# Designing a minibinder against TcaA

The target was the teicoplanin resistance associated membrane protein TcaA of Staphylococcus aureus.

Target sequence: MKNKLIEFFAGYSLANNAAFNQSDFDFVSSYIKKGSSFYDDVKKRVSKGSLMMISSPQIIDAEKHGDKITATVRLINENGKQVDKEYELEQGSQDRLQLIKTSEK

Starting minibinder: MKKQKRKMIRMQFDQFKLILKRNGISDDIIDKIEDLVFKTAKNDKNGIKSAQKIMAKILKIILKQ

Backbone model:
Amino acid sequence: MKNKLIEFFAGYSLANNAAFNQSDFDFVSSYIKKGSSFYDDVKKRVSKGSLMMISSPQIIDAEKHGDKITATVRLINENGKQVDKEYELEQGSQDRLQLIKTSEK
Amino acid sequence: MKKQKRKMIRMQFDQFKLILKRNGISDDIIDKIEDLVFKTAKNDKNGIKSAQKIMAKILKIILKQ
């Protein structure tokens, strides 16, 4: 599970940054669960050009509760500052991971 | 400016390369991808962004995302 989370966040961070750099939400859309508030928030921010960047994601902690995973990820944000973010993921069919929620702290 | 961005893309590529290796991509193919990524980073008007775009597309396929 930890290796799968490492690969997920590496892919997610590159996809997120490509989406904002190219103004194209489709780069990151498959990493986020459609219908979640986070999906709509990221899509809106990409369309408005409201910068959000993710560099050097490091998984500090992760817990699984049924089909939900909570992960604390240490990253460098668009301001060059190190922050810890909490992410909720849902593991769907075929073990595909998708983000449903994020919060800082 | 250019040194910090080069360092960033090198660090990103090194993690990307490790994921490719874990997923069974041969060293020969990885070398070709490395050449493409860094050639794109140097020679394109928005080279760093284009290089990151390439890596994002490849990882999406490799990870079946």

All structures and binding effects described here were predicted by computation, and none was measured.

1. The first round mutated binder lysine 53 to threonine and alanine 56 to methionine, both in helix 3. Predicted binding was weaker than for the starting design, which remained the reference. Lys53 had rested against target Gln22 and Phe27, which the shorter threonine only grazed. Met56 extended from target Leu14 to Ala15 and Phe27, but binder Lys49 and Met55 lost contacts, so the extra bulk may have unsettled the helix.

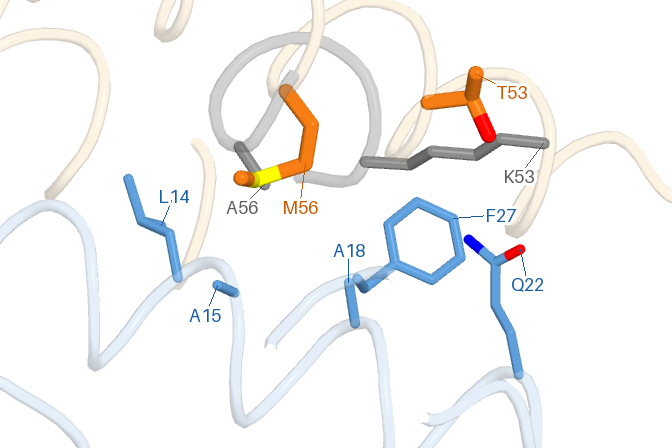
Alanine 56 to methionine and lysine 53 to threonine near target Leu14, Ala15, Gln22 and Phe27, with old side chains gray, new ones orange and target residues blue. Each close-up shows one of several predicted models, with close polar atoms joined by dashes; the discussion ignores those that don't recur across predictions.

2. With glutamine 15 changed to asparagine and asparagine 46 to lysine, the binder was far less likely to bind, by the model. No reliable docked arrangement emerged. Gln15, in helix 1, had packed against target Ala10, while loop residue 46 had no lasting contact. Shortening residue 15 is thus the likelier cause, though it was not tested separately here.

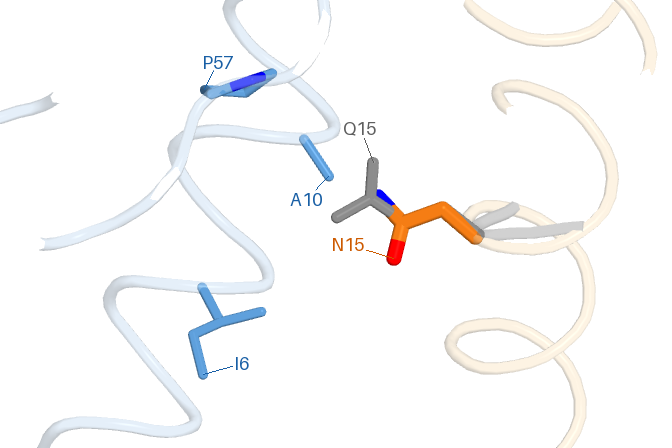
Glutamine 15 to asparagine beside target Ile6, Ala10 and Pro57.

3. Mutating glutamine 12 to isoleucine and arginine 22 to tyrosine was predicted to diminish binding sharply. The model could not place this variant with confidence. The original helix 1 residues had only brushed target Leu14 and Glu7, respectively, so their contacts do little to explain the loss.

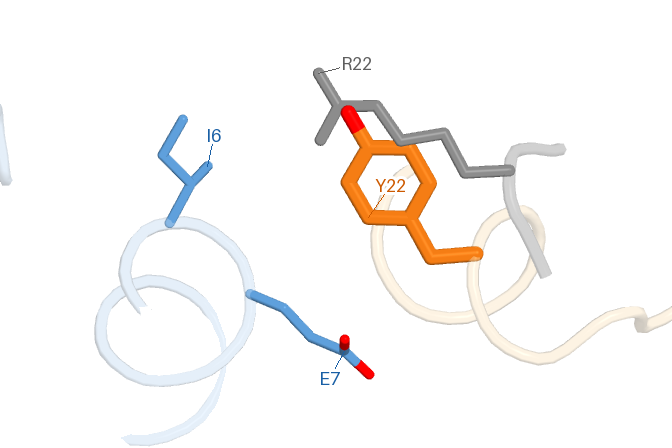
Arginine 22 to tyrosine beside target Ile6 and Glu7.

4. Glutamine 12 to alanine, paired with asparagine 23 to leucine, had a strongly negative predicted effect. Again the binding geometry was unresolved. Alanine shortened a side chain near target Leu14, and leucine could not replace the hydrogen bond from Asn23 to target Glu7. Leaving that carboxylate without its partner may have contributed.

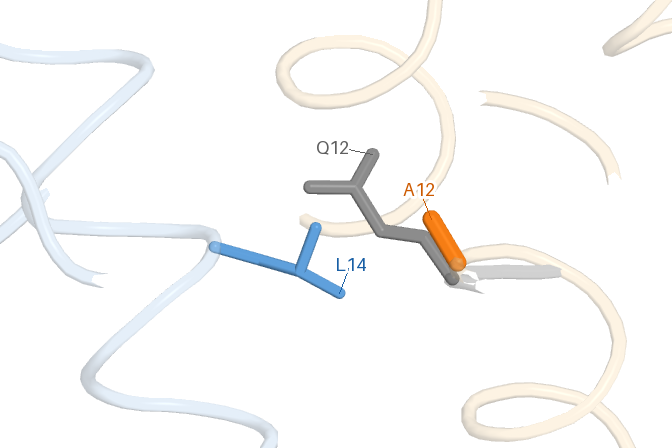
Glutamine 12 to alanine near target Leu14, with the variant laid onto the earlier design's pose.

5. This round changed methionine 11 to valine, isoleucine 19 to valine and asparagine 23 to arginine. The set was computed to be favorable and became the reference. Arg23 turned the hydrogen bond with target Glu7 into a salt bridge, the valines made much the same contacts as their predecessors, and binder Phe16 settled against target Leu14. Charge pairing is a plausible reason for the gain, but the three mutations share the credit.

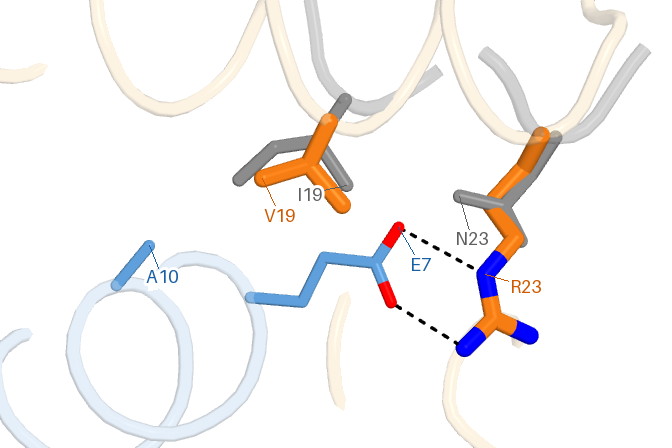
Isoleucine 19 to valine and asparagine 23 to arginine near target Glu7 and Ala10.

6. After mutation of arginine 22 to histidine and methionine 55 to valine, predicted binding was much weaker. No dependable complex was found. In the reference, Arg22 lay against target Asn3 and paired with Glu7, while Met55 packed on target Leu14. Valine is shorter than methionine and less suited to a helix, but either mutation could have been responsible.

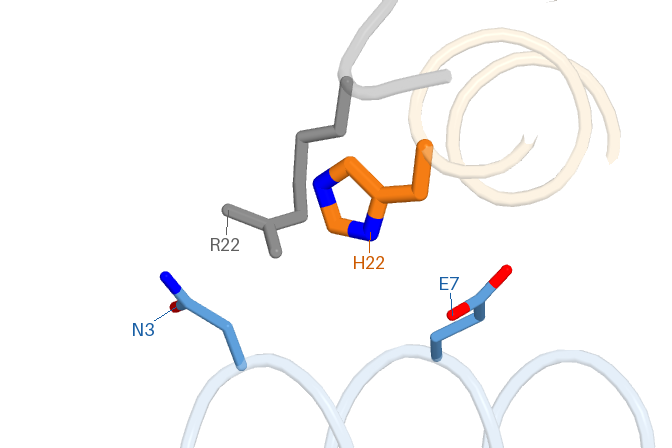
Arginine 22 to histidine beside target Asn3 and Glu7.

7. Glutamine 12 to alanine, arginine 23 to tyrosine and leucine 63 to proline were together computed to be highly unfavorable. The binder's position became uncertain. Gln12 had packed on target Leu14, and both Arg23 and Leu63 had engaged target Glu7. Tyrosine lacks the charge for a salt bridge and proline disrupts helices, so several causes were possible.

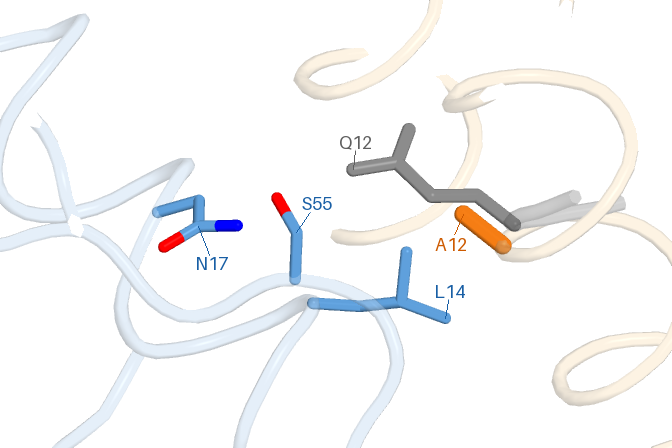
Glutamine 12 to alanine near target Leu14, Asn17 and Ser55.

8. Changing lysine 53 to alanine and alanine 56 to isoleucine was predicted to diminish binding greatly. Ala53 kept target Phe27 but lost Gln22, and Ile56 exchanged target Leu14 for Ala15 and Phe27. Over in helix 1, binder Phe16 also left Leu14. As in round 1, a larger residue 56 may have shifted how the binder sat.

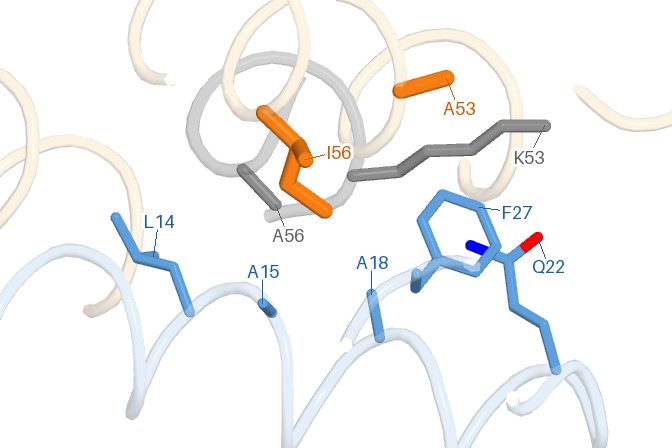
Alanine 56 to isoleucine and lysine 53 to alanine near target Leu14, Ala15, Gln22 and Phe27.

9. With glutamine 15 mutated to leucine and leucine 59 to alanine, the design was more likely to bind, by the model, and it became the reference. Gln15 had touched target Ser56 and hydrogen bonded to the backbone of Pro57. Leu15 instead packed against target Ser13, Leu14 and Pro57, between a helix and a loop. Ala59 gave up packing on target Ala10, Gly11 and Leu14. Burying leucine may have outweighed these losses, or the small alanine may have eased the fit.

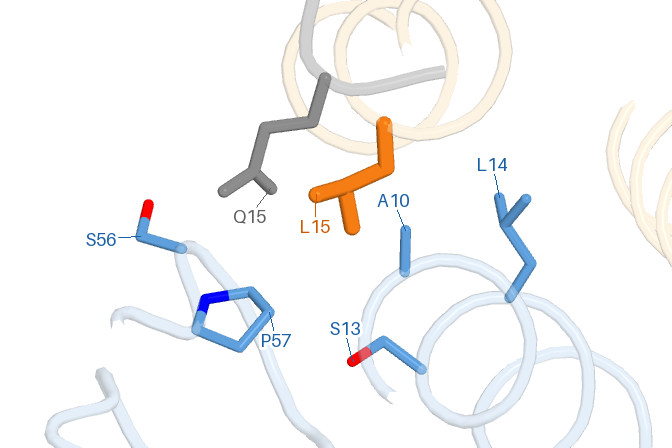
Glutamine 15 to leucine among target Ala10, Ser13, Leu14, Ser56 and Pro57.

10. For leucine 63 to aspartate with glutamine 65 to aspartate, the predicted effect was strongly negative. Residue 63 moved from target Glu7 to Tyr31, perhaps repelled by the like charge. The terminal Gln65 had hydrogen bonded with target Ser30, Arg96 and Leu97 and packed on Tyr31, whereas Asp65 held no stable contact. The binder's tail appeared to have lost its anchor.

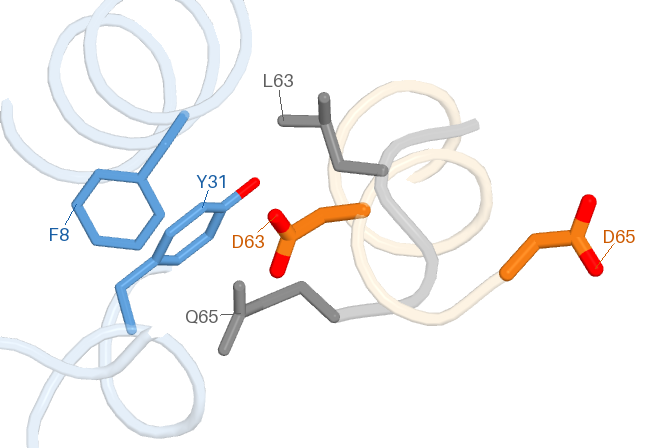
Glutamine 65 to aspartate and leucine 63 to aspartate near target Phe8 and Tyr31, with the old binder laid onto the new pose.

11. Phenylalanine 16 to isoleucine and methionine 55 to phenylalanine left the binder much less likely to bind, by the model. Both new residues packed on target Leu14, as Phe16 had, while Met55 had only skimmed it. However, binder Leu15 lost Leu14, and Val11 and Leu63 lost contacts too. Reshaping this hydrophobic cluster apparently displaced its neighbors.

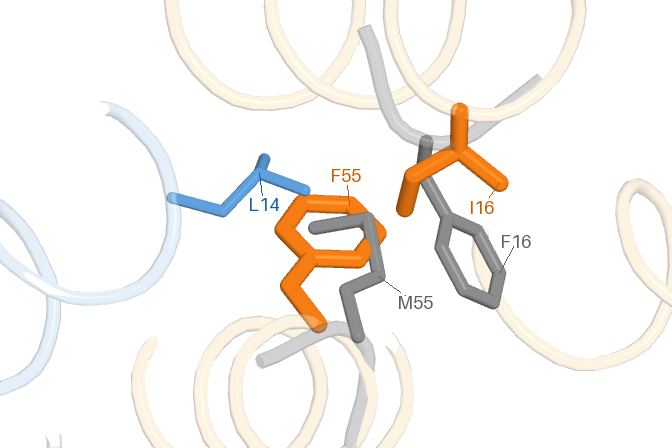
Phenylalanine 16 to isoleucine and methionine 55 to phenylalanine around target Leu14.

12. Arginine 22 to valine, alone, was predicted to boost binding and was kept in the reference. By this stage Arg22 packed on target Asn3 and Glu7 without a salt bridge. Valine retained both contacts and added target Ile6. With Arg23 supplying the charge, a compact hydrophobic residue seemed to suit this spot, unlike the rings tried alongside other mutations in rounds 3 and 6.

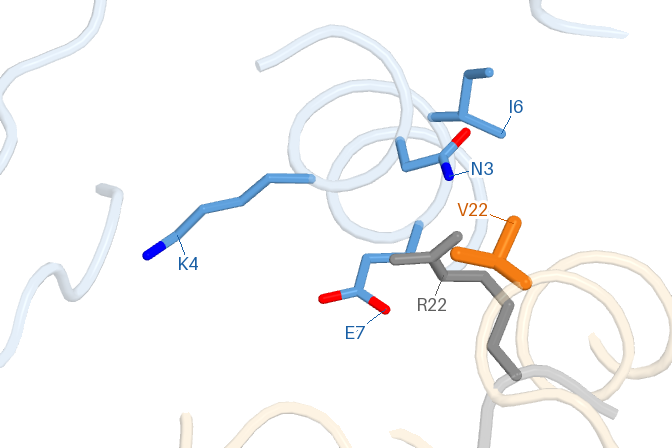
Arginine 22 to valine near target Asn3, Lys4, Ile6 and Glu7.

13. Alanine 56 to methionine, now by itself, was computed to be unfavorable. Ala56 packed only on target Phe27, while methionine also reached Leu14, Ala15 and Ala18. Yet binder Met55 lost Leu14, and Val11 and Val22 lost target Ser55 and Asn3. Extra local contact evidently did not pay for the disturbance elsewhere.

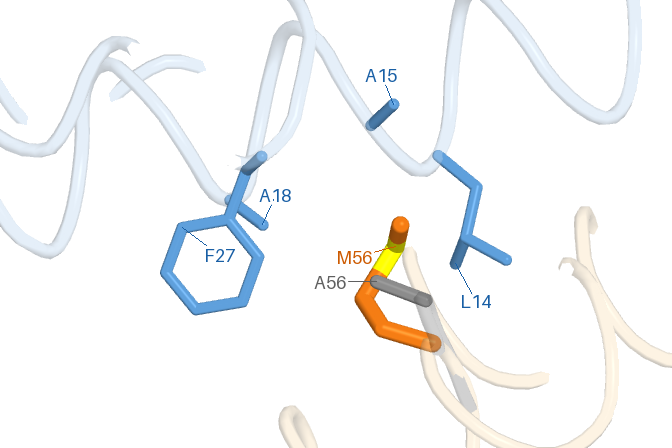
Alanine 56 to methionine among target Leu14, Ala15, Ala18 and Phe27.

14. Combining glutamine 12 to phenylalanine, alanine 56 to methionine and alanine 59 to leucine gave weaker predicted binding. Gln12 had hydrogen bonded to target Asn17 and the Leu14 backbone, and Phe12 replaced these bonds with packing on target Asn17 and Met53. Leu59, like alanine, made only glancing contact. Met56 again spread over target Leu14, Ala15 and Phe27, and could by itself account for the decline.

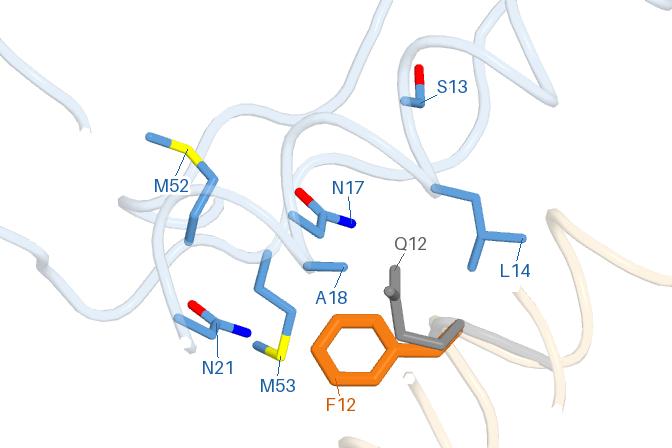
Glutamine 12 to phenylalanine near target Leu14, Asn17, Ala18 and Met53.

15. The predicted effect of lysine 7 to phenylalanine, lysine 53 to asparagine and alanine 56 to methionine was negative. Phe7 packed on target Met53 as lysine had, and Asn53 traded target Phe27 for a hydrogen bond to Gln22. Met56 repeated its round 13 contacts, and binder Val11 and Val22 suffered the same losses, pointing again to crowding.

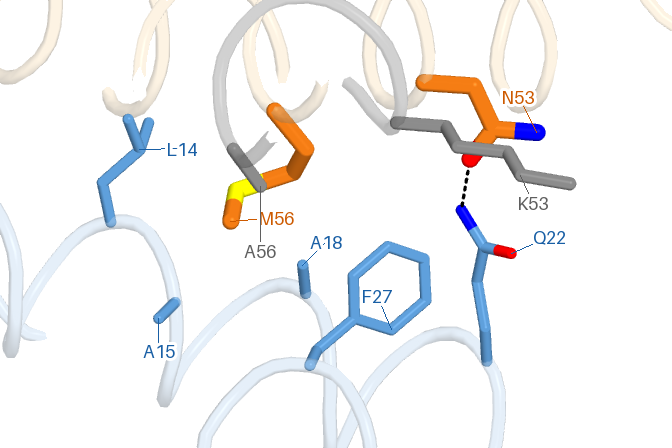
Alanine 56 to methionine and lysine 53 to asparagine near target Leu14, Ala18, Gln22 and Phe27.

16. Glutamine 12 to phenylalanine with leucine 18 to threonine left predicted binding about the same, and the reference stood. The ring covered target Leu14, Asn17, Ala18 and Met53, perhaps compensating for the glutamine's hydrogen bonds. Thr18 kept target Ala10 but no longer reached Ile6.

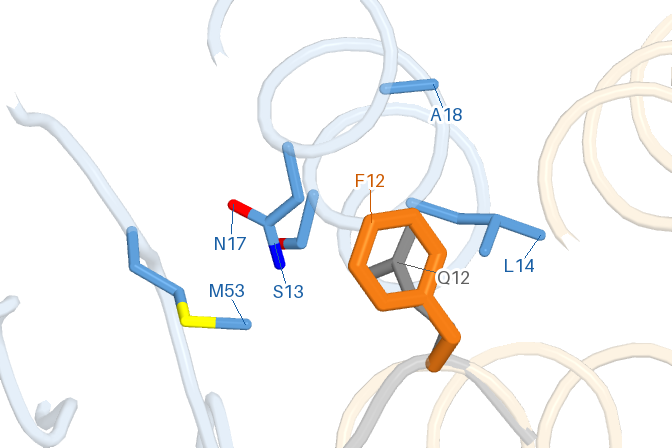
Glutamine 12 to phenylalanine among target Ser13, Leu14, Asn17, Ala18 and Met53.

17. The single mutation of leucine 15 to asparagine was predicted to diminish binding severely. Leucine's packing against target Ser13, Leu14 and Pro57 dwindled to faint touches. Asparagine is similar in size but polar, so this site probably needs a hydrophobic filler, a reading consistent with rounds 2 and 9.

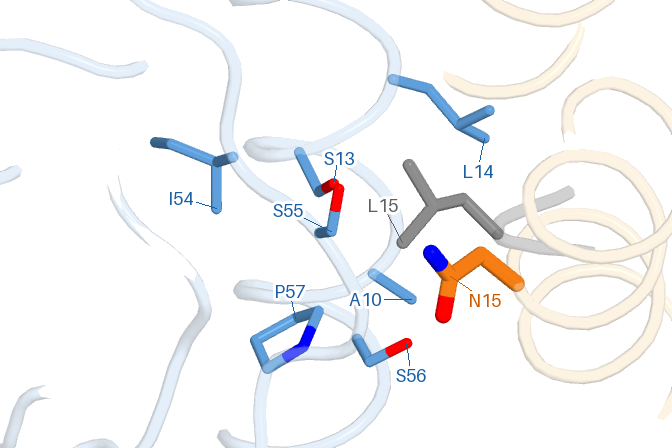
Leucine 15 to asparagine near target Ala10, Ser13, Leu14 and Pro57.

18. With arginine 23 changed to lysine, lysine 60 to glycine and leucine 63 to methionine, predicted binding was weaker. Lys23 preserved the salt bridge to target Glu7, and Met63 added target Phe8, Gly11 and Tyr31. Gly60, however, lost the hydrogen bond to the target Asp26 backbone, and binder Gln65 loosened its hold. Glycine also destabilizes helices, making it the likeliest, though unproven, cause.

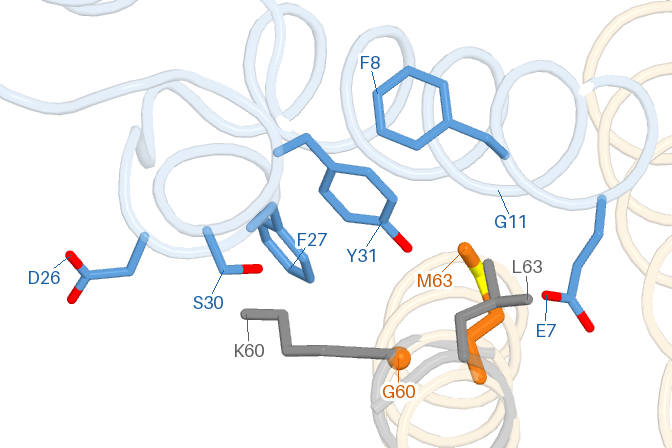
Leucine 63 to methionine and lysine 60 to glycine near target Glu7, Phe8, Asp26 and Tyr31.

19. Leucine 18 to threonine with serine 50 to alanine had an essentially neutral predicted effect and was not adopted. Thr18 again retained target Ala10 and released Ile6, suggesting that the latter contact was dispensable here. Residue 50, in helix 3, had no consistent contact in either form.

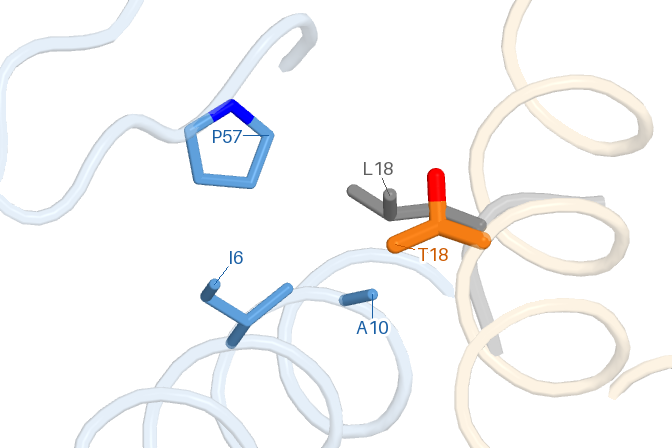
Leucine 18 to threonine near target Ile6, Ala10 and Pro57.

The best design overall came from round 12 and carried the mutations of rounds 5, 9 and 12. Its predicted binding was far stronger than the starting design's, and its interface was modelled with confidence.

Final minibinder: MKKQKRKMIRVQFDLFKLVLKVRGISDDIIDKIEDLVFKTAKNDKNGIKSAQKIMAKIAKIILKQ

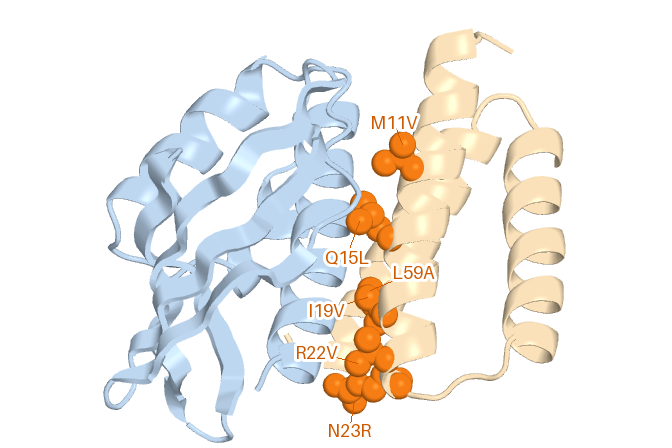
The final complex, with the target pale blue, the binder pale orange and side chains that differ from the start as orange spheres.

The predictions favored a binder whose helices 1 and 3 lay along the target helix bearing Glu7, Ala10 and Leu14. The clearest preferences were hydrophobic leucine at binder position 15, between target Leu14 and Pro57, compact valine at 22 against target Ile6, and small alanine at 56 by target Phe27. Less directly, they supported a positive charge at 23 opposite target Glu7, Phe16 and Met55 around target Leu14, and Lys60 and Gln65 for polar anchoring. Position 18 tolerated threonine, and position 12 accommodated phenylalanine alongside it.

The models disfavored asparagine at 15 and bulk at 56, even when that bulk added contacts. Designs with rings at 22, an uncharged replacement at 23, aspartates in the tail, or proline or glycine in helix 3 also fared worse, although those mutations were only tried in combination.